# Mutating a minibinder against an esterase

Target esterase: MAFIEEELKPEIESELPIDSGRRTLFGHSLGGLFALHVLFTRPAAFRTYIAGSPSIHWNERPLREAERQFVSRLERETLNIDLLLAAGELEKSHPSRINANARELAERLSPLAGCGLHVEFKEFEGEGHVSVLPALISRAVRFASRR

Starting minibinder: DEIEVDEDEVNDKDAKKALKQFLKIAKLFKKELKKVSKENKFKVVIAFIKLLKNGGVFIAFMSFDGDKIKIKYKVLPSKNKKKAKEEMLAILDL

Predicted starting complex, target first:
């Protein structure tokens, strides 16, 4: 796993910079699931997390356990974190529950606003799993740059 | 200024397709990042993971430090589809 340890992990574990409170992690699909895992296990690594069409169903129980640990940490050690969860509307027809899982996650996390977590959920009308990407990326850049 | 990739180093057709999908995402991000005013610039890491038909995992990232873009990618081999899921899950536990 040299690529993960030598190339990817250093990019994720870059120090919290004095000069950039504006670090953003973006992922779509499996990359979105990865972004959620990073948020829940290393929440201070980025200020902003974007999980588009996240494949939560691939790792549902371990992700829920990581979520519980993250919530507990945030209640003890308030962090300033922005999270955008998104999906294409047309993905609702798939049995993987991508839209519902992302929406339900956003709803579960919304009470943490008092603990420094800002969560938004956006469903892109008329878009599917891949066709969502241009709109998602446009929204992601605006979300990250305005905060 | 264009992102160049030697597709001949990627022998698998499915991995080449995944690389092309990732590069499309990277280009979309580059286009949108150019629209951000200098005072609102931010640093970004874009993670891309795709499970391949042969059981391998394509993994890539793009990082933007406010000025320069870096792209790295790798095909992680797997011997079968069951092991591919295990390797993908191990990526999540980094």
């Amino acid at each position: 796993m040299a690529f993960i340890e030598e190339e990817l992990k250093p990019e994720i574990e870059s120090e919290l910079p004095i000069d950039s409170g504006r670090r953003t992690l973006f992922g779509h699909s499996l990359g979105g699931l990865f972004a959620l895992h990073v948020l829940f296990t290393r929440p201070a690594a980025f200020r902003t997390y974007i999980a588009g069409s996240p494949s939560i169903h691939w790792n549902e129980r371990p992700l829920r356990e990581a979520e519980r640990q993250f919530v507990s940490r945030l209640e003890r050690e308030t962090l300033n974190i922005d999270l955008l969860l998104a999906a294409g509307e047309l993905e609702k027809s798939h049995p993987s529950r991508i839209n519902a899982n992302a929406r339900e996650l956003a709803e579960r996390l919304s009470p943490l606003a008092g603990c420094g977590l800002h969560v938004e959920f956006k469903e892109f009308e008329g878009e599917g799993h891949v066709s969502v990407l241009p709109a998602l990326i446009s929204r992601a850049v605006r979300f990250a740059s305005r905060r | 200024d264009e992102i160049e990739v030697d597709e001949d180093e990627v022998n698998d057709k499915d991995a080449k397709k995944a690389l092309k999908q990732f590069l499309k995402i990277a280009k979309l991000f580059k286009k949108e990042l150019k629209k951000v005013s200098k005072e609102n610039k931010f640093k970004v890491v874009i993670a891309f993971i795709k499970l391949l038909k042969n059981g391998g995992v394509f993994i890539a990232f793009m990082s933007f430090d406010g000025d320069k873009i870096k792209i790295k990618y790798k095909v992680l081999p797997s011997k079968n589809k069951k092991k591919a899921k295990e390797e993908m899950l191990a990526i999540l536990d980094l």

All structures and outcomes described here were predicted rather than measured, and real binding may differ.

## Design 1: Asn11Lys, Phe42Leu, Lys43Val

These mutations were predicted to be tolerated, leaving the starting design as the incumbent. In a binder loop, Phe42 had touched target Arg22, Thr24, Val141, Ala144 and Ser145; the smaller leucine kept only Ala144. On strand 1, Val43 lost lysine's salt bridge to target Asp19 but preserved the backbone hydrogen bonds to Arg22 and Thr24. Binder position 11 had no steady contact either way.

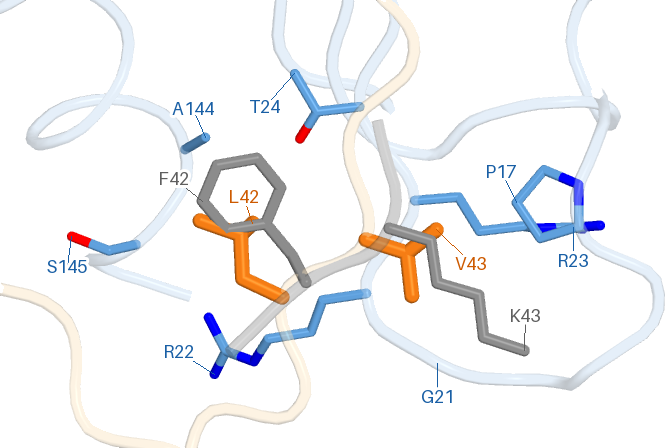
Lys43Val and Phe42Leu near target Arg22, Thr24 and Ala144, with old side chains gray, new ones orange and target residues blue. In every panel, a dashed line is a polar contact in that particular model; the text goes by what most predictions agree on, which may be fewer bonds.

## Design 2: Glu32Arg, Leu51Met, Ser63Ala

Predicted binding was essentially unchanged, and the incumbent stayed. Arg32 in helix 1 lost target Ile137 and sat near the like-charged Arg142. Added packing may have compensated: Met51 reached target Leu30 as well as Trp58, and Ala63 met target Leu16.

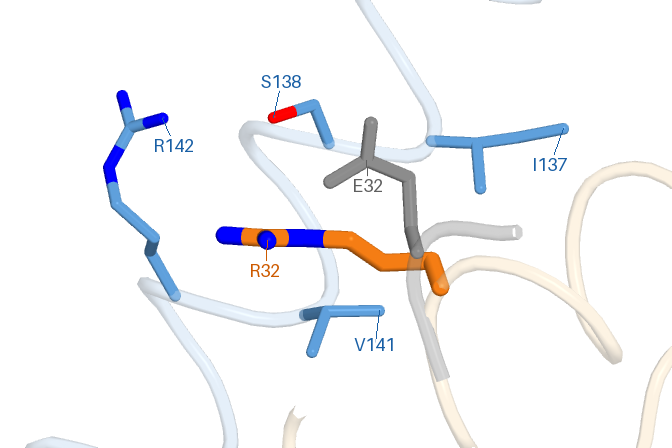
Glu32Arg with target Ile137, Ser138, Val141 and Arg142.

## Design 3: Ile25Trp, Ile49Ser, Phe61Arg

This design was predicted to bind much more weakly than the incumbent. Phe61 on strand 2 had covered target Phe3, Glu7, Leu8 and Glu11, whereas arginine found no lasting partner. Ser49 still met target Leu30 and Phe34, but a small polar group probably suited these hydrophobic residues poorly. Trp25 added target His28 to its Leu133 contact, and the pose shifted.

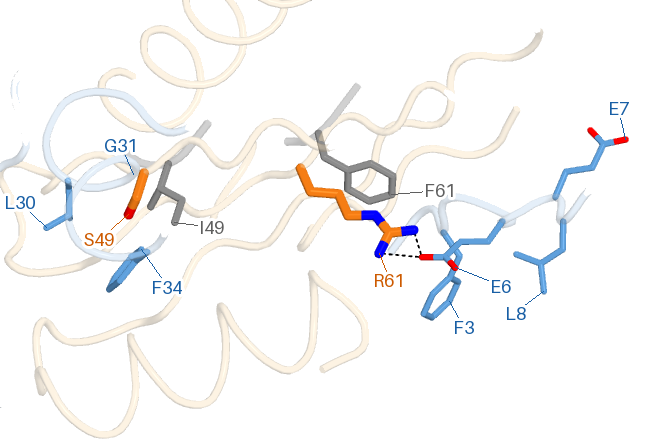
Ile49Ser and Phe61Arg with target Phe3, Leu8, Leu30 and Phe34.

## Design 4: Glu32Lys, Leu51Tyr, Lys74Ile

The combination was predicted to be damaging. Lys32 lost target Ile137, Tyr51 gained target Leu30, and Ile74 on strand 3 lost target Phe3. Design 2 had tolerated a similar charge reversal at binder position 32, so charge alone seemed an unlikely explanation.

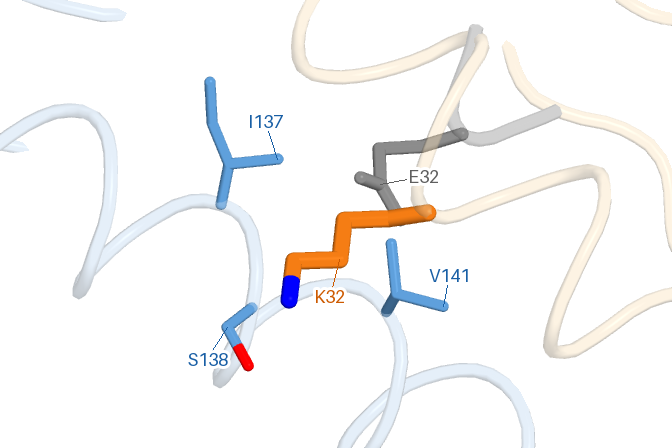
Glu32Lys beside target Ile137, Ser138 and Val141.

## Design 5: Phe29Tyr, Ile46Leu, Lys70Pro

Predicted binding was reduced. Binder Tyr29 and Leu46 kept their predecessors' partners, including target Phe26. Pro70 removed a salt bridge to target Glu11 and, lacking a backbone amide hydrogen, may also have disturbed the binder's strand 3.

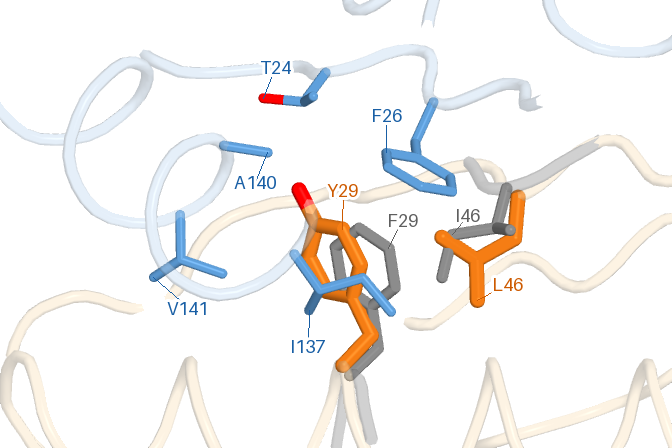
Phe29Tyr and Ile46Leu near target Phe26, Ile137 and Val141.

## Design 6: Phe29Trp, Val45Leu, Leu94Thr

The three mutations were predicted to be tolerated but were not kept. Trp29 in helix 1 extended its packing to target Ile50 and Ala140, and Leu45 preserved the backbone pairing with target Thr24 and Phe26. At the binder's C terminus, Thr94 gave up target Lys9, Phe34 and Arg42, perhaps cancelling any gain.

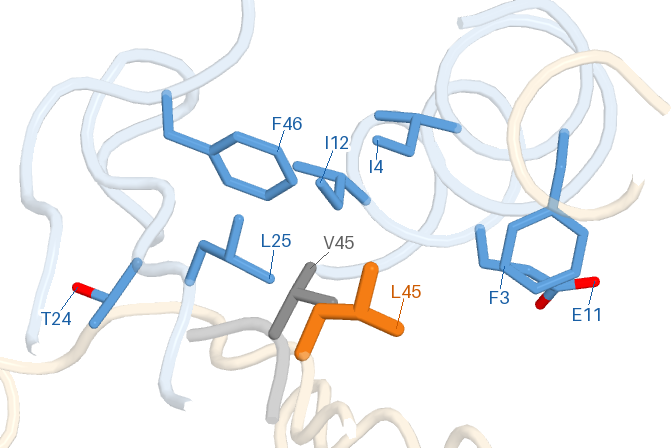
Val45Leu with target Thr24, Leu25 and Phe46.

## Design 7: Phe29Met, Phe42Leu, Val45Thr

This design was predicted to bind about as well as the incumbent, which remained. Met29 lost target Val141, Leu42 kept only target Arg22 and Ala144, and Thr45 lost target Phe46. However, the backbone bonds at position 45 survived and binder Leu33 now touched Val141, which may have limited the cost.

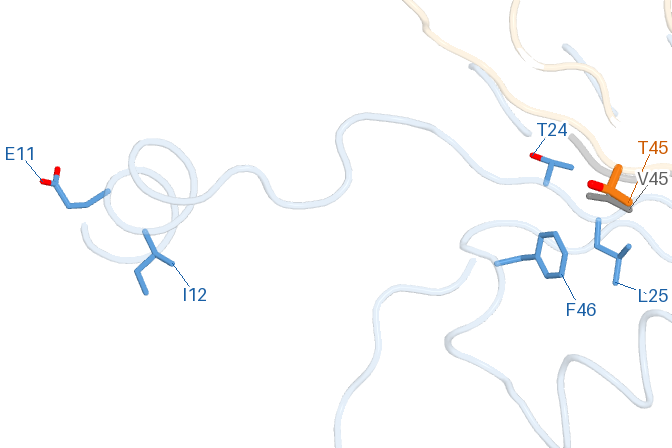
Val45Thr beside target Thr24, Leu25 and Phe46.

## Design 8: Leu28Phe, Phe29Leu, Leu89Trp

Predicted binding was sharply reduced. Phe28 retained target Pro134 and Ile137, but Leu29 lost target Phe26 and Val141, and Trp89 in helix 2 lost target Asn59. Moving the aromatic ring one position along helix 1 may have spoiled its fit, although no single mutation could be blamed.

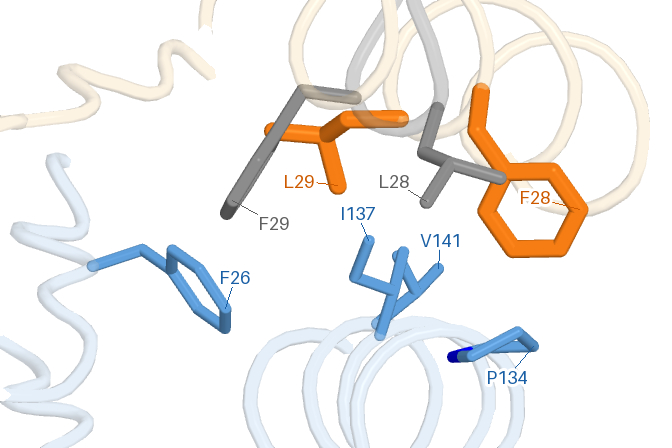
Phe29Leu and Leu28Phe with target Phe26, Pro134, Ile137 and Val141.

## Design 9: Lys43Gln, Ile49Phe, Leu94Trp

These mutations left predicted binding about the same and were not adopted. Gln43 kept its backbone bonds without the salt bridge to target Asp19. Phe49 added target Gly31, and Trp94 lay against target Lys9, Ile12, Phe34 and Arg42 but lost the hydrogen bond to Arg42. The wider packing brought no evident net benefit.

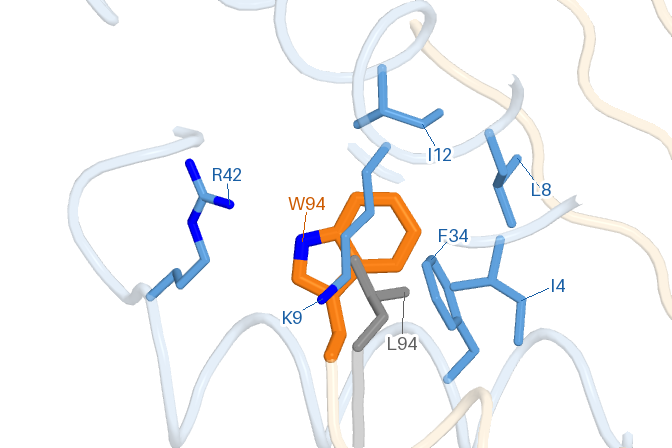
Leu94Trp among target Lys9, Ile12, Phe34 and Arg42.

## Design 10: Ile3Val, Leu28Met, Lys85Leu

This design was predicted to bind more tightly and became the incumbent. Flexible Met28 reached target Leu133 in addition to Pro134 and Ile137. In helix 2, Lys85 had rested on target Trp58; in the shifted pose, Leu85 met target Phe34 and His37, while binder Lys81 hydrogen-bonded to the Trp58 backbone. Val3, like isoleucine, made no steady contact. A better hydrophobic fit on either helix could have contributed.

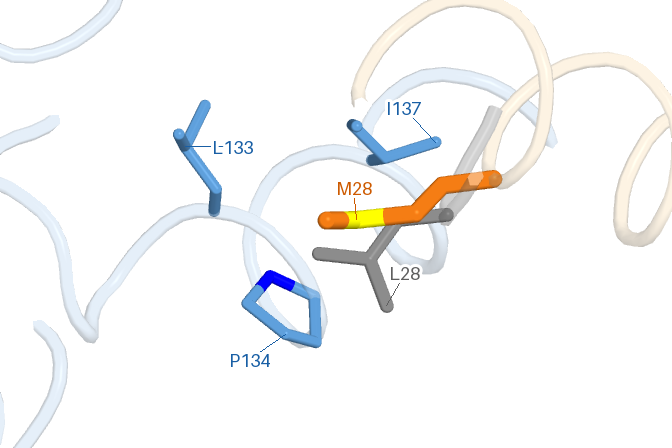
Leu28Met with target Leu133, Pro134 and Ile137.

## Design 11: Ala15Leu, Lys43Pro, Leu85Phe

On the new incumbent, these mutations were predicted to be tolerated, and none was carried forward. Pro43, unable to donate a backbone hydrogen bond, lost the pairing with target Arg22 but kept Thr24. The larger Phe85 added target Leu33, while binder position 15 stayed out of steady contact.

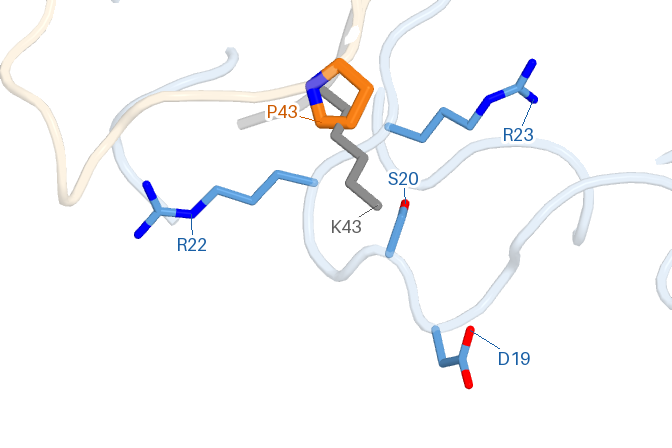
Lys43Pro near target Asp19, Arg22 and Arg23.

## Design 12: Phe29Ala, Phe42His, Leu89Lys

Predicted binding was effectively unchanged, so the incumbent stood. Ala29 lost target Phe26 and Val141 and only grazed Ile137. His42 formed a hydrogen bond to target Thr24, while Lys89 kept target Phe34 but brought positive charge near Arg42. The contacts did not explain why losing so much packing cost so little.

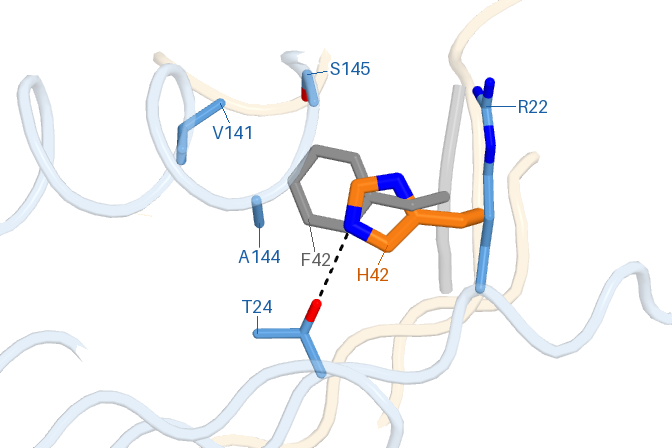
Phe42His with target Arg22, Thr24, Ala144 and Ser145.

## Design 13: Ile46Leu, Met88Gln, Asp93Phe

Together these mutations were predicted to be severely damaging. Met88 in helix 2 had rested against target Phe34, a hydrophobic contact that polar glutamine did not maintain. Leu46 engaged target Phe26 more fully, and Phe93 merely brushed target His37. The pose shifted and binder Lys81 lost its bond to target Trp58, suggesting that helix 2 was less well seated.

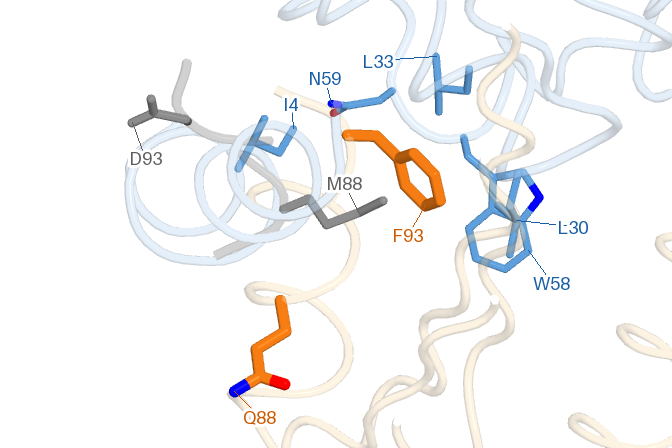
Asp93Phe and Met88Gln near target Leu30, Leu33 and Trp58, with the old binder overlaid on the new pose.

## Design 14: Val45Thr, Phe61Ser, Ala84Val

This set was predicted to be advantageous and gave the next incumbent. Val84 in helix 2 reached target Trp58, where alanine had made no steady contact. Thr45, branched like valine, kept the same backbone bonds and packing. Phe61, which by now lay against target Phe34, lost that contact on becoming serine. The added Trp58 packing was a plausible cause of the gain, but it was not tested alone.

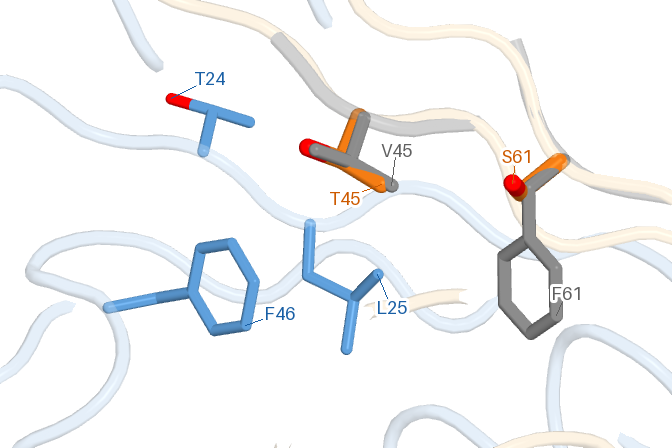
Val45Thr and Phe61Ser with target Thr24, Leu25 and Phe46, the old binder overlaid on the new pose.

## Design 15: Asp1Gln, Phe29Met, Lys43Val

The design was predicted to bind about as tightly as the incumbent and did not replace it. Met29 again lost target Val141. Val43 shed packing against target Ile18 and Arg23 but held its backbone bonds, which probably mattered more. Binder position 1 had no steady partner before or after.

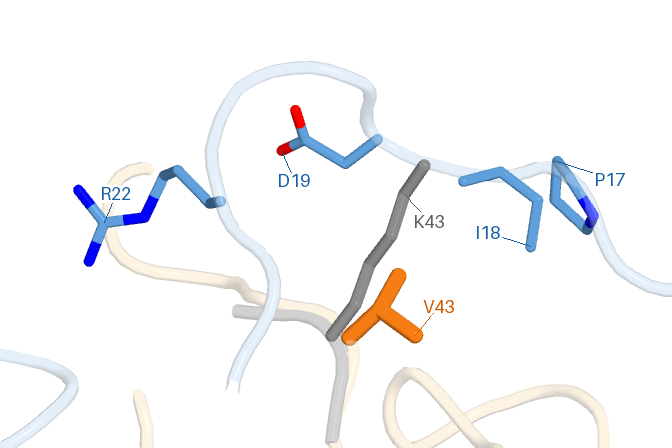
Lys43Val near target Ile18, Asp19 and Arg22, with the old binder overlaid on the new pose.

## Design 16: Leu23Tyr, Met62Lys, Gly66Tyr

Predicted binding was greatly reduced. The binder could not be placed reliably, so its new contacts were unknown. In the incumbent, Leu23 had nestled against target Phe3, Ile4 and Leu8, Met62 had also touched Leu8, and Gly66 had skimmed target Ile18. Added bulk or charge may have disrupted this hydrophobic packing, or the loop may have needed glycine's flexibility.

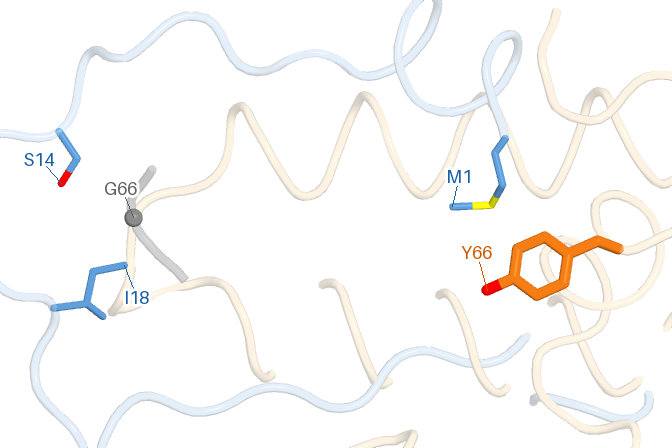
Gly66Tyr near target Met1, Ser14 and Ile18, with the variant overlaid on the earlier design's pose.

## The resulting design and what the predictions favored

Design 14 was the best overall, carrying Ile3Val, Leu28Met, Val45Thr, Phe61Ser, Ala84Val and Lys85Leu. It was predicted to bind more tightly than the start, with a confidently modelled interface.

Final sequence: DEVEVDEDEVNDKDAKKALKQFLKIAKMFKKELKKVSKENKFKVTIAFIKLLKNGGVFIASMSFDGDKIKIKYKVLPSKNKKKVLEEMLAILDL

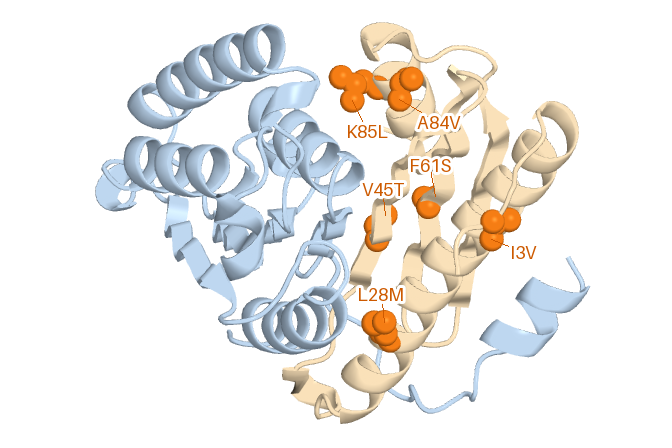
The final complex, with the target pale blue, the binder pale orange and side chains that differ from the start as orange spheres.

The predictions favored a binder strand paired with the target backbone and flanked by hydrophobic helical faces. Binder positions 43, 45 and 47 hydrogen-bonded to target Arg22, Thr24 and Phe26. Side chains had latitude here: position 43 did not need a charge, and position 45 accepted valine, leucine or threonine. Farther along, hydrophobic residues at 49 and 51 covered target Leu30, Phe34 and Trp58.

On helix 1, the favored design placed nonpolar Ile25, Met28 and Phe29 along target Leu133, Pro134 and Ile137, and Leu23 against the target's N-terminal helix. Aromatic rings were dispensable at binder positions 29 and 42. On helix 2, it used medium-sized hydrophobic residues at 84, 85, 88, 89 and 92 to cover target Trp58, His37 and Phe34.

The predictions disfavored designs with polar residues at binder position 49 or 88, proline at 70, or added bulk and charge at 23, 62 and 66. Larger aromatic residues offered no dependable gain. Because every mutation came with others, these preferences remained inferences from combinations.